Side-chain changes in a minibinder against a UPF0102 protein

The target is UPF0102 protein A3B15_00880, from Candidatus Buchananbacteria.

Target sequence: MPHNQQLGRFGETIAAGWLKKNGYKILARNFRCPDGEVDLVAEIGGVIHFVEVKSRTSRICGWPEEAVGEEKLEAIAAAAENFLEQKNLEADWQIDIISLIFSRKTKTARLWWLENIS

Starting binder sequence: MRRLRRLSPAFRARLAEQSARLPPRRVDIEVDIRIRPLPGSRTPDGEPAYELTFNLISTDDRPRRARRFPRTATMILPASEVEFFLDDEDEE

The two are predicted to dock like this:
């Protein structure tokens, strides 16, 4: 498996685990529809979080977050619309970003969580 | 640039209304993520087990942070799910 695919999969596993440890219920992973996709769908307290997970490696510390481009935000929102219709849900919802910068050499990470970026 | 994947106007309006009612909130967390084998242990699917430990190093100093993140949390993963960290490739 290419390292970039391993990194993305590992990042999603870490993000899902972190959310679970914080009391979230994971409703879906890698949800896709014709018009969009989202990495994780999670719920806490009746609110559904559509979470995009960004993972990268860096030996030089940069900013831990990146802005999501308009195209990506629209793809996540389209997936959210599809998910809510498919499940016939009337819940409150939001879009979040979890960003991770991994260091394989030190086996560490920095995690950023931007809540409700929509 | 084409916008064939545009949101419905009604949904976009709801997105904007919700965003205005619930402003964005940044949570900035530095965690130490350590991986160690659990000798003699296997996951239910028979793979060697590894313990992944999250140690909270720092968090954003925001005045309205009501949620307390655990200082340490662990999860058990099979070897196949931690391969990214187990590959010891040199980049020379």
């Amino acid at each position: 498996m290419p390292h970039n695919q391993q990194l993305g999969r590992f990042g999603e596993t870490i993000a899902a685990g972190w959310l679970k440890k914080n009391g979230y219920k994971i409703l879906a992973r890698n949800f896709r529809c014709p018009d969009g996709e989202v990495d994780l769908v999670a719920e806490i307290g009746g609110v559904i979080h559509f979470v995009e997970v960004k993972s990268r490696t860096s030996r030089i510390c940069g900013w831990p977050e990146e802005a999501v481009g308009e195209e990506k935000l629209e793809a996540i929102a389209a997936a959210a619309e599809n998910f809510l219709e498919q499940k016939n849900l009337e819940a409150d919802w939001q879009i979040d970003i979890i960003s991770l910068i991994f260091s394989r050499k030190t086996k560490t990470a920095r995690l950023w969580w931007l809540e409700n970026i929509s | 640039m084409r916008r064939l994947r545009r949101l419905s106007p009604a949904f976009r309006a709801r997105l904007a209304e919700q965003s205005a009612r619930l402003p964005p909130r940044r949570v900035d967390i530095e965690v130490d993520i350590r991986i160690r084998p659990l000798p003699g242990s296997r996951t239910p699917d028979g793979e060697p087990a590894y313990e992944l430990t999250f140690n909270l190093i720092s968090t954003d100093d925001r005045p309205r942070r009501a949620r307390r993140f655990p200082r340490t949390a662990t999860m058990i993963l099979p070897a196949s799910e931690v391969e990214f960290f187990l590959d010891d490739e040199d980049e020379e």

Every structure and outcome here comes from computation, so each verdict reflects a predicted interface and not a laboratory measurement.

The first step, Arg14Gln + Asp28Ala, is favored by the calculation. Arg14, in the binder's first helix, only grazes target Trp93, and glutamine makes no steady contact. Asp28, just before the binder's first strand, forms a salt bridge with target Arg110 and both hydrogen-bonds to and packs against target Trp112. Alanine gives these up and pairs its backbone with target Trp113, while binder Leu22 and Asp87 lose backbone hydrogen bonds. Freeing the aspartate's hold may let the strand settle differently, although neither change is tested alone. Both are carried forward, and this design becomes the incumbent, the best so far.

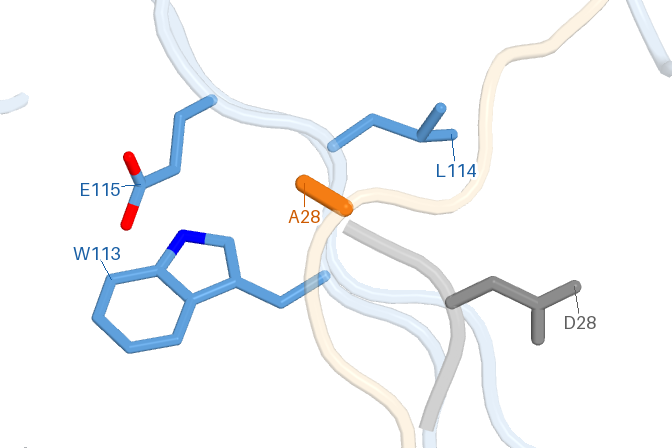
Asp28Ala near target Trp113, Leu114 and Glu115, with the old binder overlaid on the new pose; the old side chain is gray, the new one orange and target residues blue. The close-ups each come from a single predicted structure, whose polar contacts are dashed; the text goes by what most predictions agree on, which may be fewer bonds.

With Leu4Phe + Asp88Ser, the calculation shows no preference. Near the binder's amino terminus, Leu4 has no steady partner, whereas phenylalanine packs against target Leu73, Ala77, Ile95 and Ser118 and makes a backbone hydrogen bond to target Glu74. At the other end, serine forfeits the salt bridges of Asp88 with target Arg104 and Lys107. The pose shifts, and gain and loss may cancel. The incumbent stays.

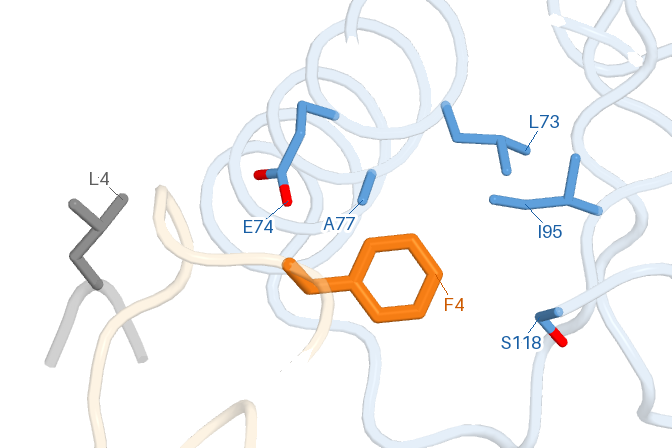
Leu4Phe among target Leu73, Glu74, Ala77, Ile95 and Ser118, with the old binder overlaid on the new pose.

Arg25Asp + Ile29Val is also neutral. Binder loop residue Arg25 merely brushes target Trp63 and Leu114, and aspartate finds no lasting partner. In the first strand, valine keeps both the packing and the backbone pairing of Ile29 with target Trp113, as might be expected of another beta-branched residue. The pose moves and binder Phe11 leaves target Trp93, with no evident penalty.

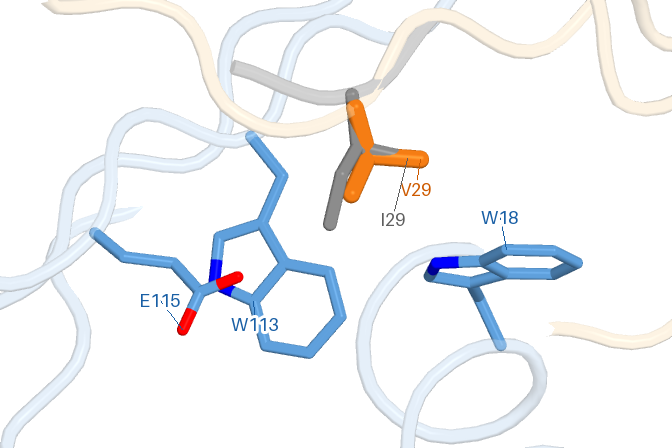
Ile29Val beside target Trp18, Trp113 and Glu115.

Phe69Asn + Glu89Asp leaves the assessment unchanged. Phe69, in a binder loop, packs against target Trp18, Asn22 and Trp113, while asparagine offers only a backbone hydrogen bond to Asn22. In the binder's tail, a faint contact with target Lys107 gives way to packing against target Arg104. The large ring at position 69 appears dispensable, unless the tail compensates for it.

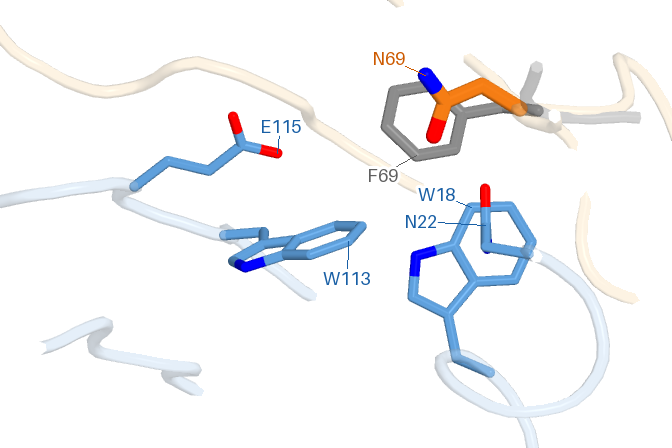
Phe69Asn with target Trp18, Asn22, Trp113 and Glu115.

The calculation is indifferent to Pro24Thr + Thr74Ala. Binder loop position 24 has no steady target contact with either residue. Position 74, in the third strand, hydrogen-bonds to target Lys21 through its backbone, so alanine can keep the bond without the threonine hydroxyl.

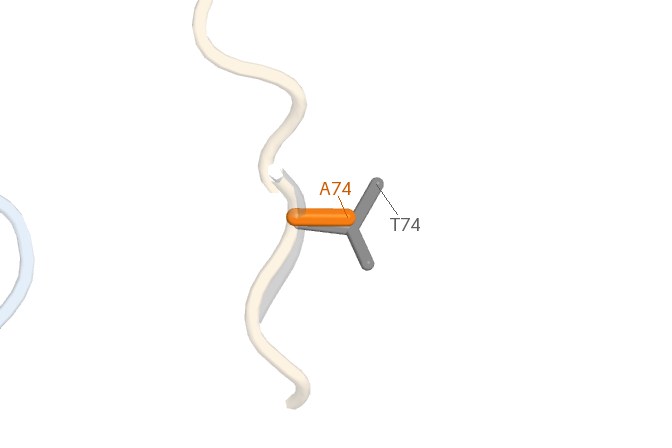
Thr74Ala, with no target residue close enough to be drawn.

Pro24Val + Phe54Arg is strongly disfavored. Position 24 again makes no steady contact. Phe54, in the binder's second strand, rests on Ile14 and Trp18 of a target helix, and arginine retains only Trp18. The pose shifts and the first strand returns to its starting register, with binder Val27 paired to target Trp113 and binder Ile29 to target Leu111. Since position 24 has already tolerated threonine, the likelier cause is the charge placed on a hydrophobic patch. The incumbent stands.

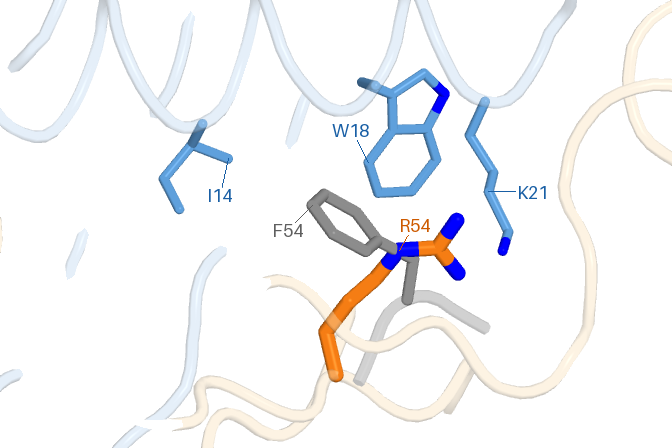
Phe54Arg against target Ile14, Trp18 and Lys21.

Phe11Leu + Arg25Glu is neither favored nor disfavored. In the binder's first helix, Phe11 packs on target Trp93, whereas leucine, in a shifted pose, only skims target Ile117. Glutamate loses the marginal contacts of Arg25. As in the third step, the contact with Trp93 seems expendable.

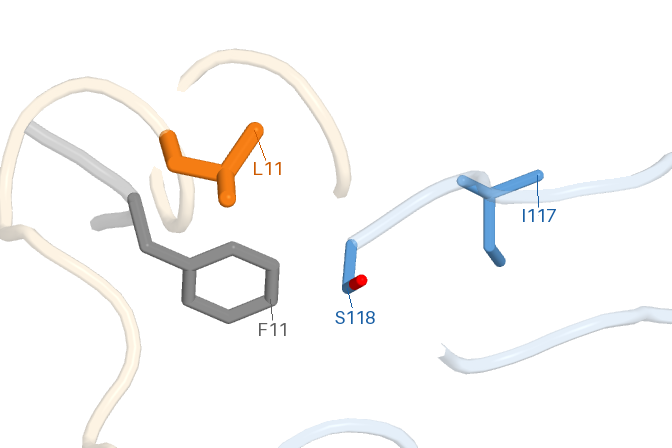
Phe11Leu near target Ile117 and Ser118, with the old binder overlaid on the new pose.

Nor does Arg25Glu + Arg26Lys make an appreciable difference. These binder loop arginines lightly touch the target, Arg25 at Trp63 and Leu114, and Arg26 at Leu114 and Glu115. Neither replacement holds a steady contact, which suggests that the incumbent depends little on these side chains.

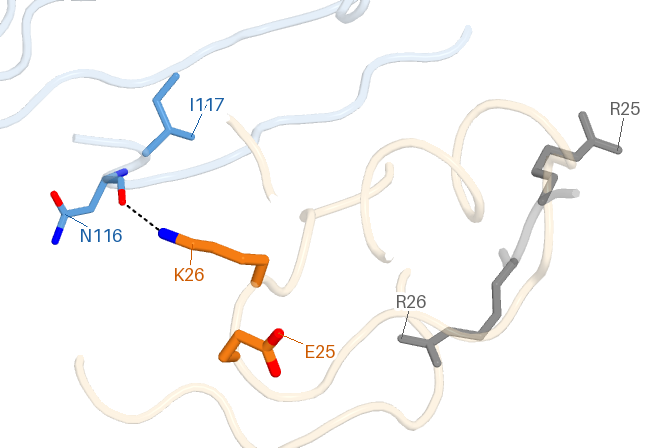
Arg25Glu and Arg26Lys near target Asn116 and Ile117, with the old binder overlaid on the new pose.

Arg65Lys + Asp87Asn comes out level with the incumbent. Lysine preserves the charge of binder loop residue Arg65 but not its salt bridge with target Glu115. In the tail, Asp87 grazes target Gln6 and Arg104, and asparagine grazes only the latter. The lost ion pair apparently counts for little, as is common where water competes for the charges.

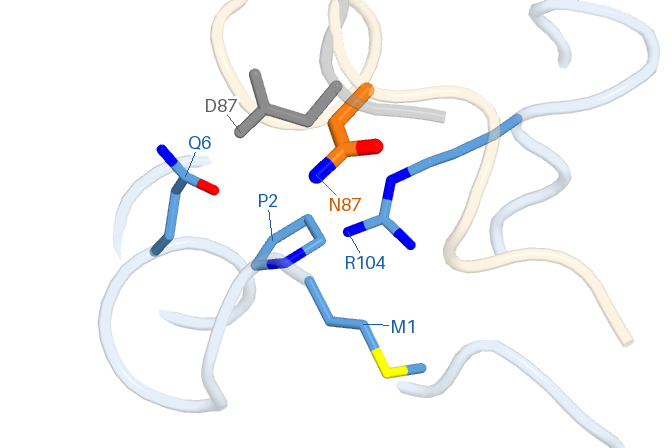
Asp87Asn near target Met1, Pro2, Gln6 and Arg104.

For Arg6Leu + Ile29Val, the result is again a tie. Binder Arg6, ahead of the first helix, has no steady partner, and leucine gains just a glancing contact with target Glu74. Valine once more reproduces the packing and backbone pairing of Ile29 with target Trp113.

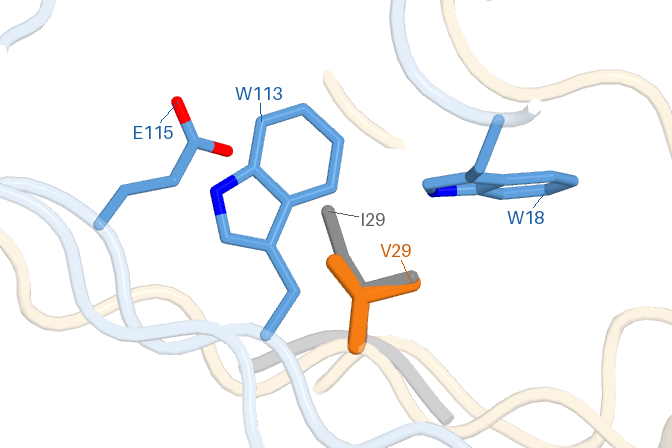
Ile29Val with target Trp18, Trp113 and Glu115.

Arg68Gln + Asp88His has no clear effect. Glutamine loses the packing of binder loop residue Arg68 on target Ile44. Histidine still lies against target Arg104 but lacks the salt bridges that Asp88 makes with it and with target Lys107. This is the second replacement to suggest that the tail's charge pairs are optional.

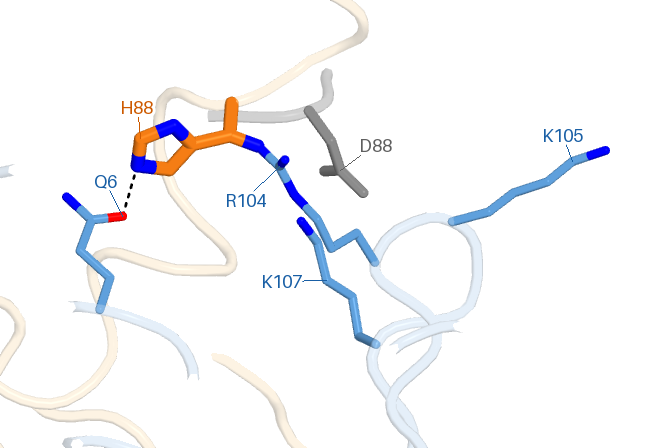
Asp88His near target Gln6, Arg104, Lys105 and Lys107.

The calculation rates Leu7Ala + Gln18Arg about equal to the incumbent. Binder Leu7 scarcely reaches target Glu81, while alanine packs on target Ala77. In the first helix, Gln18 lies against target Ser118; arginine instead forms a salt bridge with target Asp92, packs on target Trp93 and hydrogen-bonds to its backbone. Binder Arg6 and Ser8 also gain contacts, so the contacts alone do not explain the lack of progress.

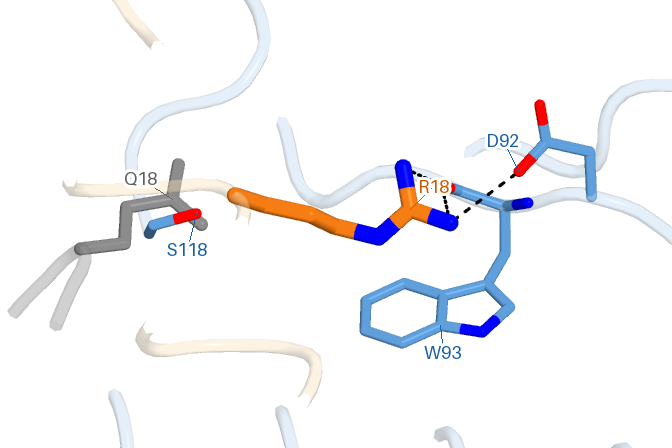
Gln18Arg with target Asp92, Trp93 and Ser118, the old binder overlaid on the new pose.

Arg12Met + Gln14Asp is likewise neutral. Neither original residue in the binder's first helix holds the target steadily. Methionine reaches target Leu73 and Glu74, aspartate remains unpartnered, and the shifted pose separates binder Phe11 from target Trp93. The helix seems able to trade one resting place for another.

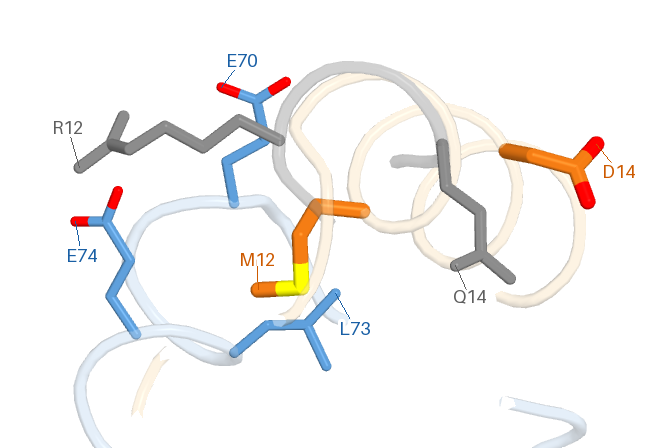
Arg12Met and Gln14Asp near target Glu70, Leu73 and Glu74, with the old binder overlaid on the new pose.

The calculation disfavors Leu52Met + Leu77Ala. In the binder's second strand, methionine keeps the packing of Leu52 on target Phe10 and Ile14. In the third, alanine hardly reaches target Thr13, which Leu77 covers. Despite some new loop contacts, the first strand suffers: binder Ile29 loses its backbone pairing with target Trp113, and binder Glu30 and Val31 lose packing on target Trp112 and Leu111. A gap left by alanine could loosen the sheet, but the flexible methionine may share the responsibility. Neither is kept.

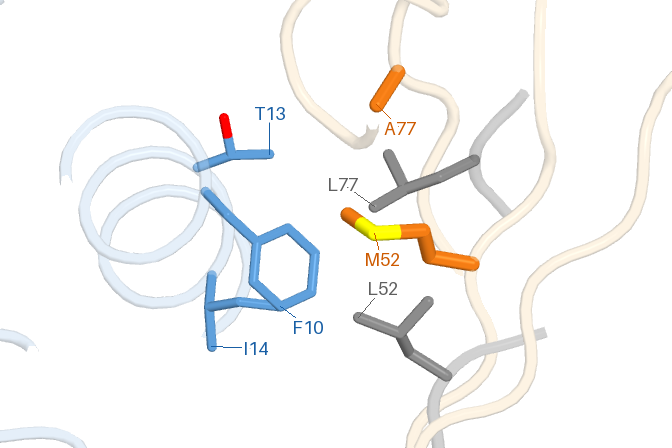
Leu52Met and Leu77Ala against target Phe10, Thr13 and Ile14.

Gln18Tyr + Phe69Ile is favored. Tyrosine exchanges the contact of Gln18 with target Ser118 for packing on target Leu73 and Asn116. Isoleucine keeps only target Trp18 among the partners of Phe69, and neighboring binder Pro70 now packs on that ring too. Binder Leu15 and Pro23 also gain packing, on target Glu74 and Leu114. An aromatic ring may seat the first helix better than glutamine or arginine, and a smaller residue 69 may admit the proline, but the effects cannot be separated. Both changes enter the incumbent.

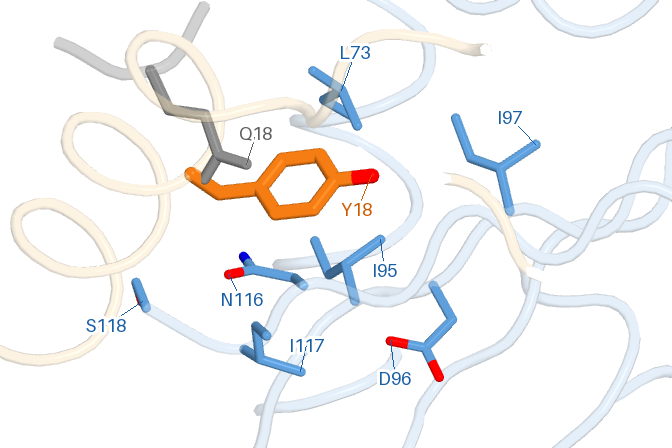
Gln18Tyr among target Leu73, Ile95, Asp96, Ile97, Asn116, Ile117 and Ser118.

Ile29Leu + Leu86Val is disfavored by the calculation. Binder tail position 86 has no steady contact before or after. Leucine at 29 preserves the pairing and packing with target Trp113 and adds target Trp18. Nearby contacts rearrange, however: binder Ala28 moves from target Trp112 to Trp113 and Glu115, binder Tyr18 leaves target Leu73, and binder Pro23 leaves target Leu114. Given the earlier tolerance of valine, position 29 may prefer beta branching, which suits strands. The incumbent is retained.

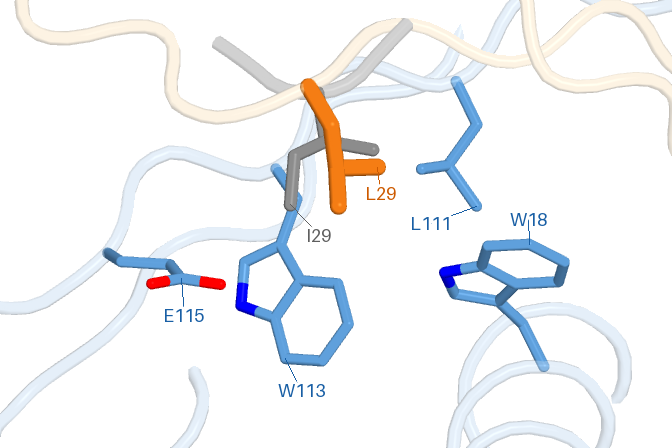
Ile29Leu with target Trp18, Leu111, Trp113 and Glu115.

The calculation favors Glu81Gln + Leu86Val. Glu81, in the binder's second helix, makes a salt bridge with target Arg9 and a hydrogen bond to target Thr13; glutamine only brushes target Phe10 and Thr13. Val86 remains unpartnered. Binder Phe84 leaves target Thr57 and Arg104 for Phe10, binder Phe85 switches its backbone hydrogen bond from target Lys107 to Arg104, and binder Arg67 gains a hydrogen bond to target Tyr24. Releasing the salt bridge may let the helix seat its rings better. Both changes are carried forward. Because Leu86Val appears with opposite outcomes, its partners probably decide these two steps, though it is never tested alone.

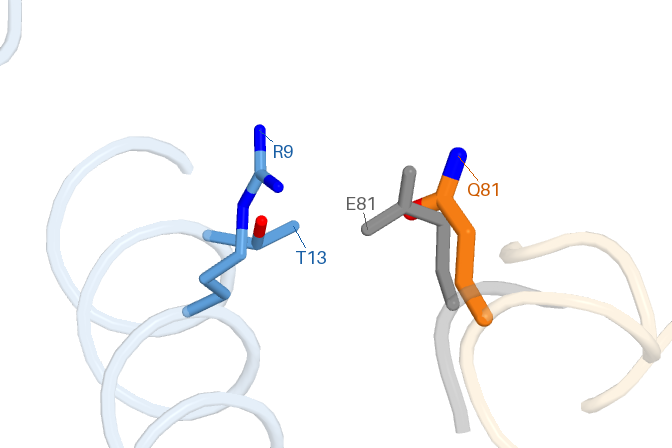
Glu81Gln beside target Arg9 and Thr13.

Arg25Asn + Pro70Leu is heavily disfavored. Asparagine loses only a slight contact between binder Arg25 and target Pro64. Binder loop residue Pro70 packs on target Trp18 and Asn22, whereas leucine holds neither. The pose shifts, binder Leu7 and Ser8 lose contacts with target Ala78 and Glu81, and binder Arg67 approaches the like-charged target Arg110. Position 25 has tolerated other replacements, so the probable cause is the loss of proline's packing and its restraint on the loop. Neither change is adopted.

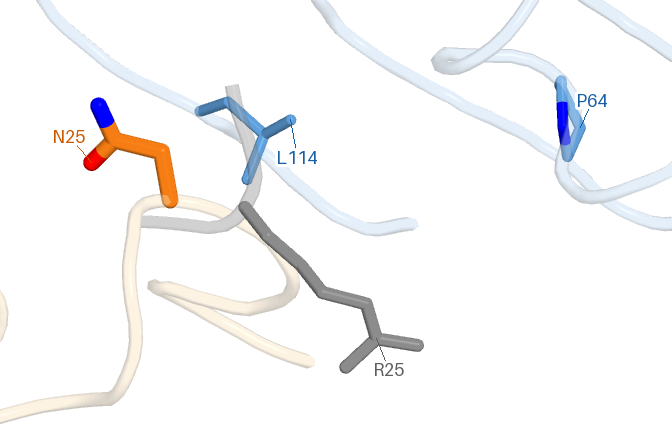
Arg25Asn near target Pro64 and Leu114.

The best design therefore carries Arg14Gln + Gln18Tyr + Asp28Ala + Phe69Ile + Glu81Gln + Leu86Val. The calculation strongly favors it over the start and predicts its interface with confidence.

Final binder sequence: MRRLRRLSPAFRAQLAEYSARLPPRRVAIEVDIRIRPLPGSRTPDGEPAYELTFNLISTDDRPRRARRIPRTATMILPASQVEFFVDDEDEE

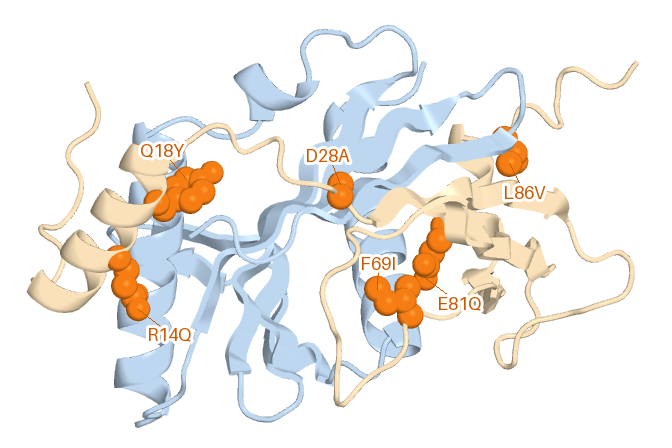
The whole final complex, with the target pale blue, the binder pale orange and side chains that differ from the start as orange spheres.

Against this target, the predictions favor a binder strand that pairs with the target's backbone, here through binder residues 29, 31, 33 and 35 opposite target Trp113, Leu111, Ala109 and Lys107. Position 29 does best with a beta-branched residue, and the favored designs have alanine just before it. The target helix bearing Phe10, Thr13, Ile14 and Trp18 calls for hydrophobic cover, supplied by binder Leu52, Phe54, Ile69, Pro70, Leu77, Phe84 and Phe85. The best design also places an aromatic residue at binder position 18, against target Leu73, and a neutral one at 81.

Since the changes come in pairs, individual assignments remain inferences. The predictions argue against a charge at binder position 54, leucine at 29, replacing Pro70, and trimming Leu77 alongside Leu52Met. Peripheral salt bridges can often be lost at no computed cost, and deserve less attention than strand pairing and hydrophobic fit.